Side-chain swaps in a minibinder against an ABM domain protein

The target, an ABM domain-containing protein from Sphingomonadales (possibly one domain of it): MISTIVRFKLAPGETHEEALEEIKKTIPIYQAAAPALIRKAIHLDAEAGVGRSIYLWADRASAEAFFARASEMIKAKTGHAPDVEYLDCDIVVDNQSGDVIFN

The starting binder, 67 residues long: STEETIRQIQDILRRVGERYARELERRTAGKGLSPSELHRAEIPSVAAAVIAALDEMEAKGIDFVLH

The site is mostly helical, with one stretch of the target running from E21 to A33 and another from S62 to T78. The binder's first helix lies along the former, its second helix spans both, and its C-terminal tail reaches the target's strand residues F8 and S53. Every structure and effect described here comes from computer prediction, with nothing measured. Each step alters the binder and is compared with the working design, the best so far.

1. Q: Binder I9 rests on target P28, E58 pairs with target R69 and touches M73, and L66 sits among target V6, F66, F67, A70, I74 and P82. What follows from I9→D, E58→Y and L66→I? A: Predicted binding is greatly reduced, and no reliable pose emerges. A charge on a nonpolar contact, a lost salt bridge or a reshaped buried side chain could each be responsible.

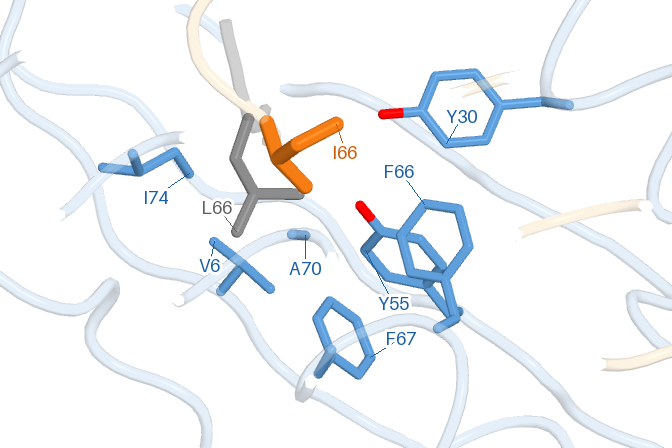
L66→I near target Y30, F66, F67 and I74, with the old side chain gray, the new one orange and target residues blue. The close-ups each come from a single predicted structure, whose polar contacts are dashed; only those that persist from model to model count as bonds in the text.

2. Q: Binder T2 hydrogen-bonds to target E21 and touches K25, while E58 pairs with target R69. How do T2→V and E58→P fare? A: Computed binding goes down sharply, leaving the binder's placement uncertain. Proline removes the charge and tends to disrupt helices, making it a plausible cause, though the swaps are not separated here.

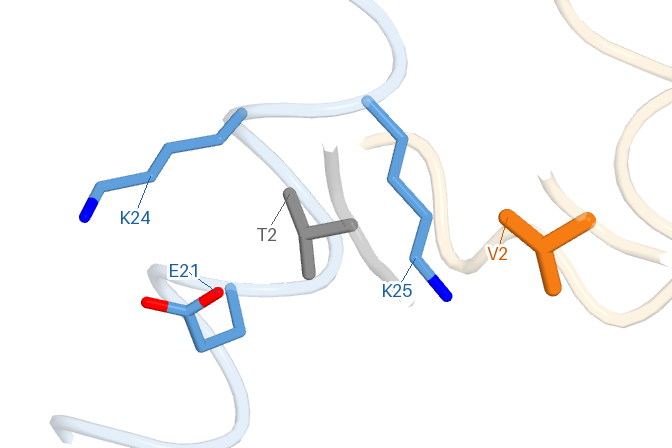
T2→V near target E21, K24 and K25, with the variant laid onto the earlier design's pose.

3. Q: Binder I9 touches target P28, D55 forms a salt bridge with target R69, and H67 contacts target F8, I23 and S53. What do I9→D, D55→Q and H67→M do? A: The variant is a far poorer predicted binder, with no dependable pose. Both designs carrying D9 fare badly, which casts suspicion on a charge there without proving the case.

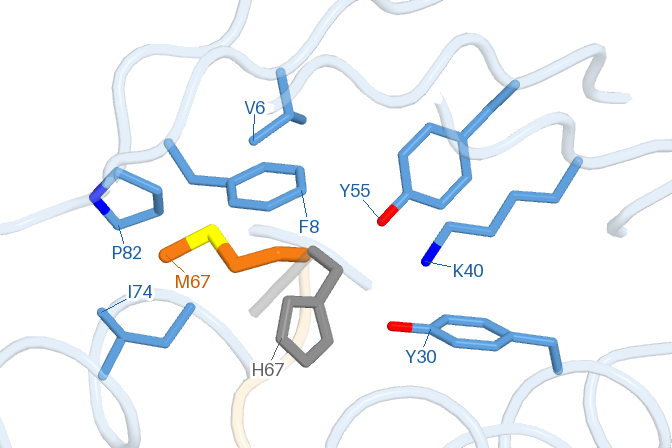
H67→M near target F8, Y30, K40 and Y55.

4. Q: Binder L13 covers target P28 and A32, I43 has no lasting contact, and F64 lies against target T26, I29 and M73. What comes of L13→Y, I43→K and F64→N? A: Predicted affinity decreases steeply, and the pose is unresolved. Asparagine may cover the nonpolar patch poorly, but the other swaps could matter too.

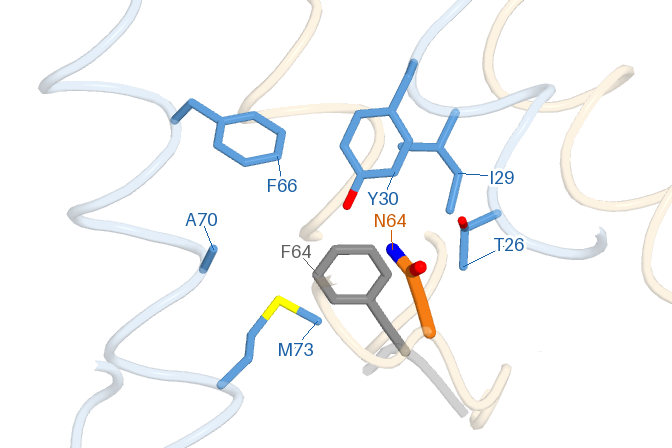
F64→N near target T26, I29 and M73.

5. Q: Binder T2 bonds to target E21, I43 lacks a steady partner, and L54 nestles among target I29, F66 and M73. How does the complex respond to T2→M, I43→F and L54→R? A: The set is predicted to destabilize it severely, and no trustworthy pose remains. One possible cause is arginine's charge, placed in a hydrophobic patch near target R69.

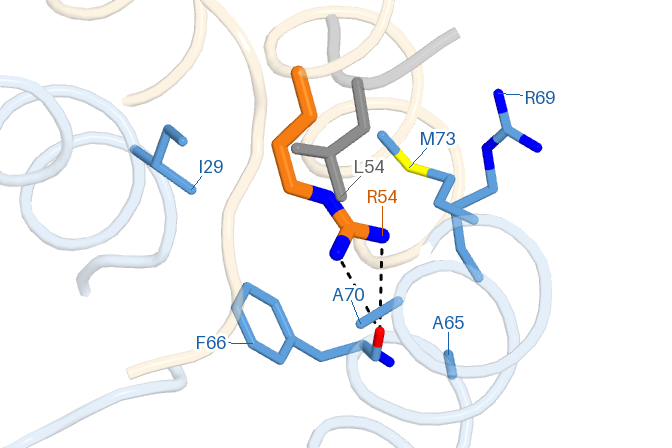
L54→R near target I29, F66, R69 and M73.

6. Q: Binder V50 fits against target A32, A33 and F66. What is the effect of V50→L alone? A: Computed binding goes down a long way, with no convincing placement. Both side chains are hydrophobic, so shape is the likely issue: the helix may sit too close to these alanines to accommodate leucine.

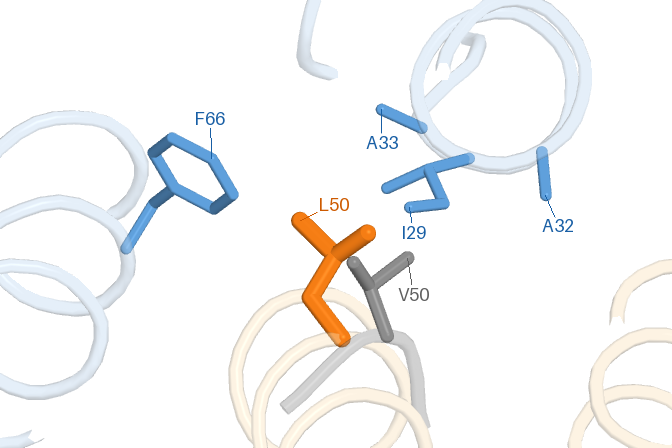
V50→L near target I29, A32, A33 and F66.

7. Q: Binder T2 hydrogen-bonds to target E21 beside K25. What happens with T2→E? A: Predicted binding is much reduced, and the pose becomes unreliable. Glutamate could in principle pair with the lysine, but repulsion from target E21 probably outweighs that.

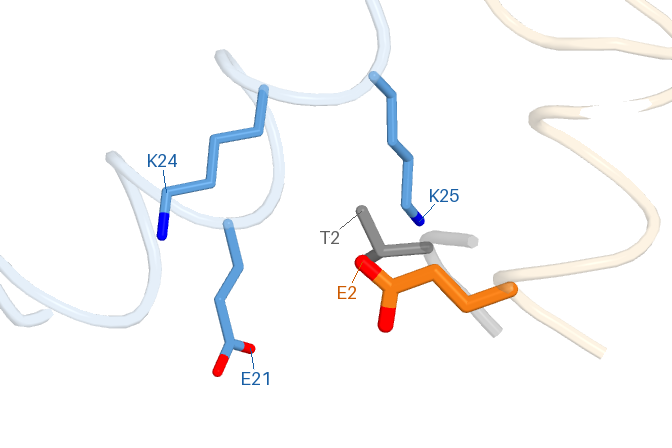
T2→E near target E21, K24 and K25.

8. Q: Binder T5 touches target K25, and V65 only grazes target T26 and I74. What results from T5→D and V65→I? A: Predicted affinity increases, and both swaps enter the working design. D5 forms a salt bridge with target K25, I65 reaches target K77, and binder D63 gains a backbone hydrogen bond to K25, although some packing elsewhere is lost. Charge pairing or the longer hydrophobic side chain could explain the gain.

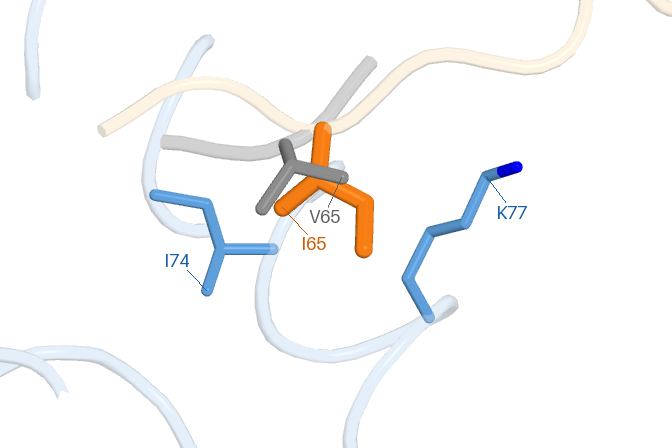
V65→I near target I74 and K77.

9. Q: Binder D5 now pairs with target K25, R14 has no steady contact, and I51 starts out against target A65, F66 and R69. What about D5→T, R14→Q and I51→V? A: This is a better predicted binder, and all three swaps are kept. T5 touches K25 without a salt bridge, Q14 stays clear of the target, and V51 rests on R69. Binder V50 picks up target F66, perhaps because its smaller neighbor lets the helix settle. No single swap can be credited, but the D5 salt bridge appears dispensable.

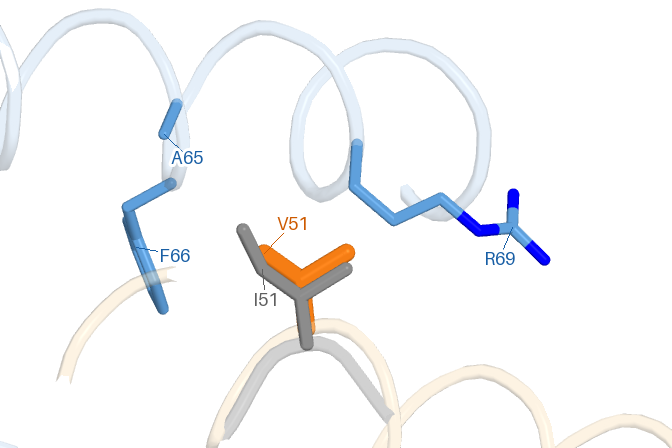
I51→V near target A65, F66 and R69.

10. Q: Binder V46 touches target A33, and F64 covers target K25, T26, I29 and M73. H67 lies against target F8, E22 and I23, with backbone hydrogen bonds to Y30, K40 and S53. How do V46→F, F64→R and H67→W fare? A: Predicted binding is reduced. The pose shifts: F46 spreads over target A33, A36, W57, S62 and F66, W67 moves against target F66, A70 and I74, and R64 trades its packing for a salt bridge with target E14. The new contacts apparently fail to make up for the original fit.

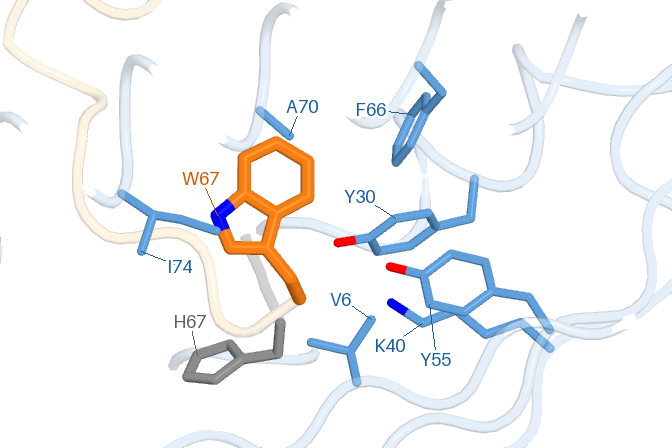
H67→W near target Y30, K40, Y55, F66 and I74.

11. Q: Binder I6 lies on target K24 and K25, A47 on target S62, and V51 on target R69. What follows from I6→L, A47→S and V51→M? A: Computed binding goes down. L6 moves to target P28, S47 merely brushes target A36, and M51 touches target F66 and R69. Binder V50 loses target A33 and F66, suggesting that the swaps together unseat the second helix.

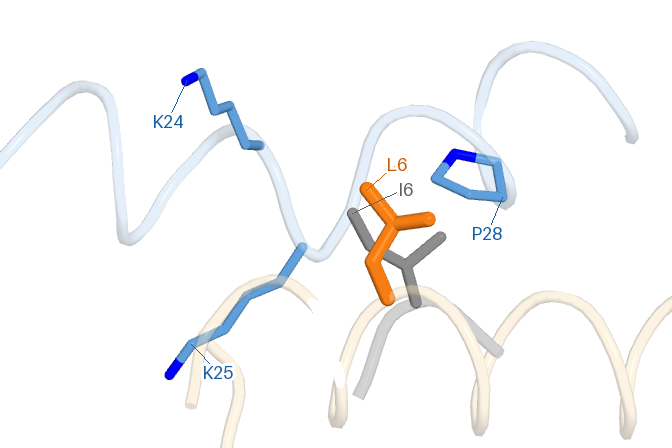
I6→L near target K24, K25 and P28.

12. Q: Binder H39, in the second helix, makes no steady contact with the target. What does H39→R do? A: It is predicted to stabilize the complex greatly, and it joins the working design. R39 has no steady contact either, but binder E42 and I43 now reach target P35, and I43 also meets A36, while V50 loses target A32. The effect seems indirect, perhaps through the helix's shape or seating, and the contacts do not show how arginine causes it.

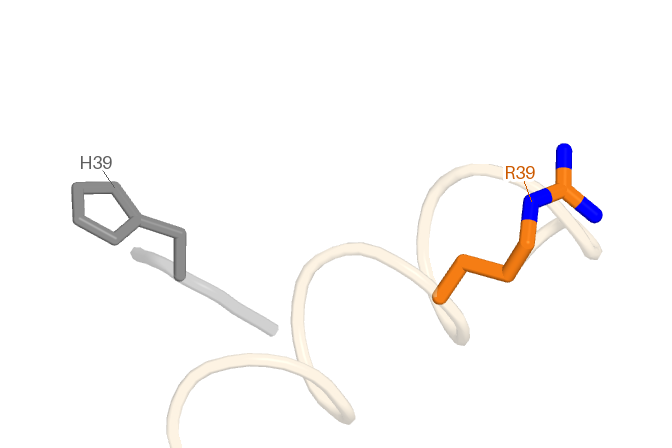
H39→R with the old binder laid onto the new pose and no target residue close enough to be drawn.

13. Q: Binder T2 touches and hydrogen-bonds to target E21. What happens with T2→V on its own? A: Predicted binding is essentially unchanged, so T2 stays. Valine gives up the hydrogen bond and rests on target K25, suggesting that a small, uncharged side chain suffices. This points toward the proline in step 2, although the working design has changed since then.

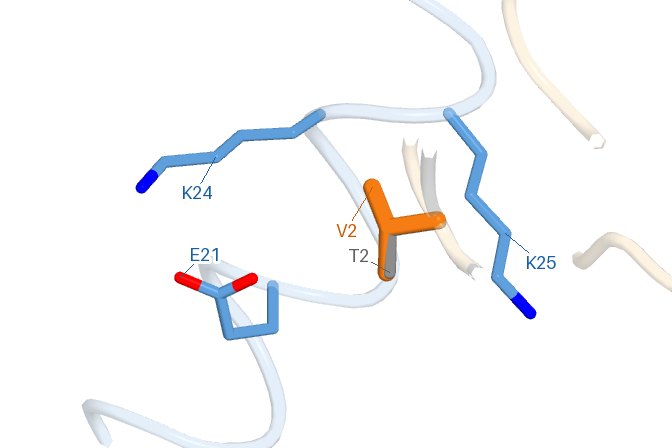
T2→V near target E21, K24 and K25.

14. Q: Binder T2 bonds to target E21, E42 touches target P35, and V46 covers target A33 and P35. What comes of T2→Q, E42→L and V46→N? A: Predicted affinity decreases. Q2 hydrogen-bonds to the side chain and backbone of target E21, L42 keeps P35, and N46 bonds to the backbone of target A34 but leaves A33. Binder I6 and F64 also lose some packing. The added hydrogen bonds may not repay the cost of taking polar groups out of water.

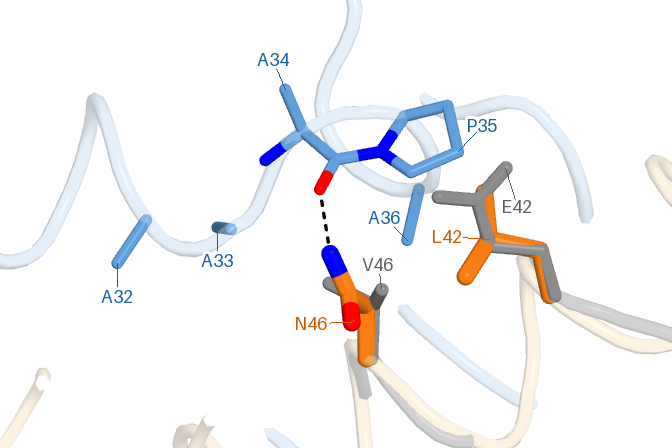
V46→N and E42→L near target A33, A34 and P35.

15. Q: Binder F64 spans target K25, T26, I29 and M73. What is the effect of F64→Q? A: The variant is a poorer predicted binder. Q64 retains only K25, and binder L54 loses target M73. The ring probably supplies nonpolar coverage that glutamine cannot, consistent with the designs carrying asparagine or arginine here.

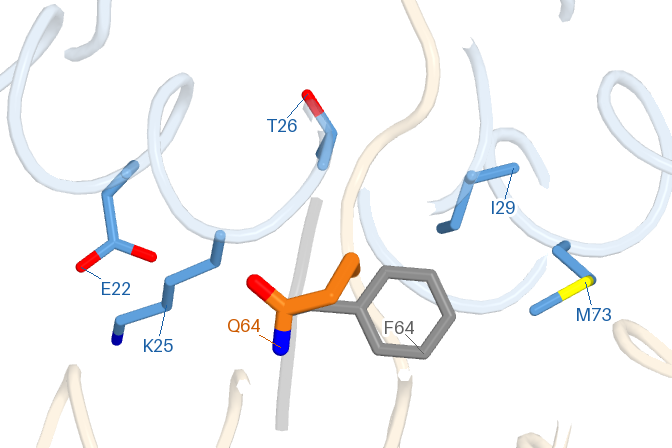
F64→Q near target K25, T26, I29 and M73.

16. Q: Binder E42 touches target P35, while P44 has no regular partner. How do E42→R and P44→A fare? A: Computed binding holds about level, and neither swap is kept. R42 only skims P35, and A44 stays off the target. Tolerance of a charge reversal suggests that position 42 lies at the exposed rim.

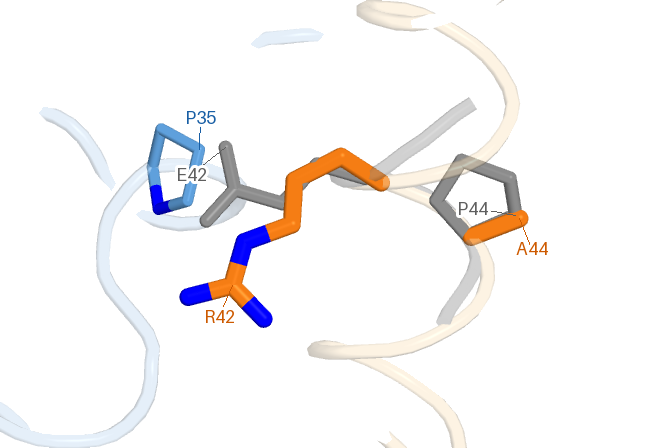
E42→R and P44→A near target P35.

17. Q: Binder V51 rests on target A65 and R69, while D55 and E58 both form salt bridges with R69. What results from V51→I, D55→E and E58→D? A: Predicted affinity barely moves, so the working design stands. I51 touches target A65 and F66, E55 lies against R69 without a salt bridge, and D58 keeps the pairing and touches target M73. One salt bridge may be enough in this setting, and valine at 51 seems optional.

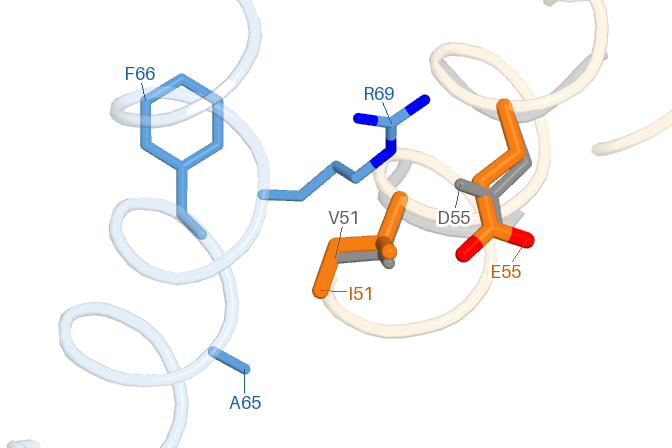
V51→I and D55→E near target A65, F66 and R69.

18. Q: Binder I9 now sits on target I29. What does I9→L do? A: Predicted binding is about the same, and I9 is retained. Leucine makes the same contact, though binder D63 loses its backbone hydrogen bond to target K25. Hydrophobic character probably matters more here than branching.

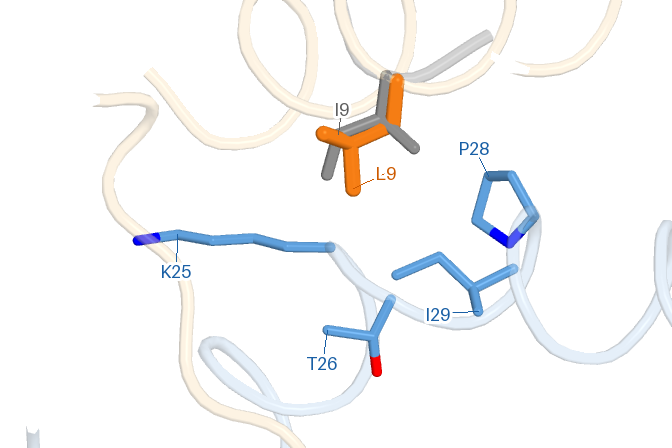
I9→L near target K25, T26, P28 and I29.

19. Q: Binder V46 covers target A33 and P35, V51 touches target A65 and R69, and D55 pairs with R69. What follows from V46→W, V51→L and D55→E? A: The set is predicted to destabilize the complex strongly. W46 keeps only P35, L51 touches target A65 and F66, and E55 still pairs with R69. Binder V50 and L54 both lose target F66. Since E55 is tolerated in step 17, the bulky tryptophan or the leucine more likely pushes the helix out of place.

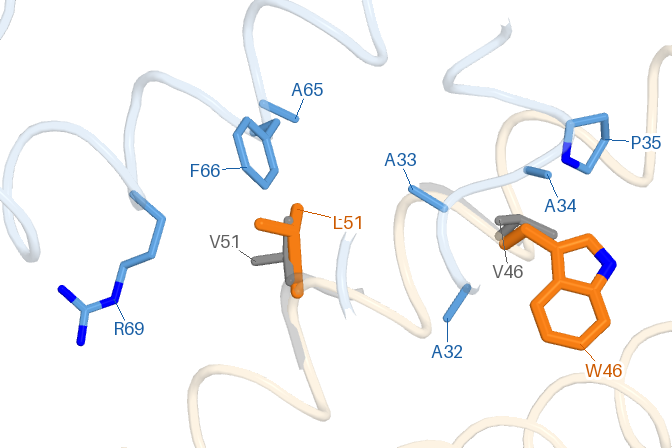
V46→W and V51→L near target A33, P35, A65 and F66.

The best design overall comes from step 12 and carries R14→Q, H39→R, I51→V and V65→I. It is a far better predicted binder than the start, and its interface is modelled with confidence.

Its sequence: STEETIRQIQDILQRVGERYARELERRTAGKGLSPSELRRAEIPSVAAAVVAALDEMEAKGIDFILH

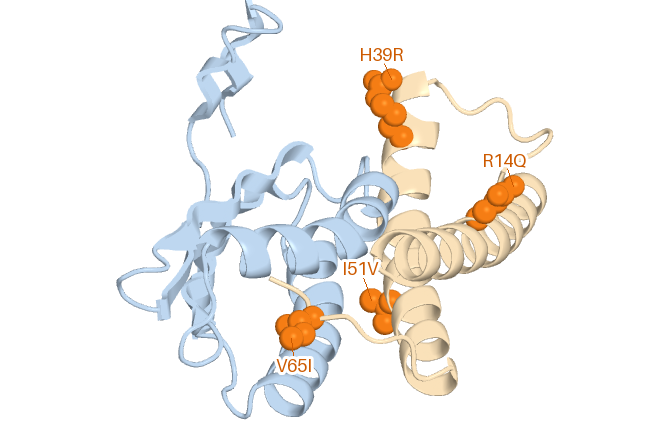
The whole final complex, with the target pale blue, the binder pale orange and side chains that differ from the start as orange spheres.

For this target, the predictions favor a closely fitted hydrophobic center. Binder V50 and L54 cover target A33, I29, F66 and M73, and the aromatic F64 spans target T26, I29 and M73. Single swaps support keeping valine at 50 and phenylalanine at 64. Binder positions 9 and 51 accept similar aliphatic residues: isoleucine or leucine at 9, valine or isoleucine at 51. In the tail, I65 reaches target K77, L66 lies against target A70 and I74, and H67 makes backbone hydrogen bonds to target Y30, K40 and S53, though none is tested alone.

Around that center, the predictions favor an acidic partner for target R69 at binder position 55 or 58, and a small, uncharged residue at position 2. They also favor arginine at 39, which accompanies new packing of the second helix against target P35 and A36. They disfavor glutamate at 2, leucine at 50 and a polar replacement at 64. On weaker evidence from combined swaps, it is also best to avoid charges at 9 or 54, proline at 58, and bulky or polar residues at 46.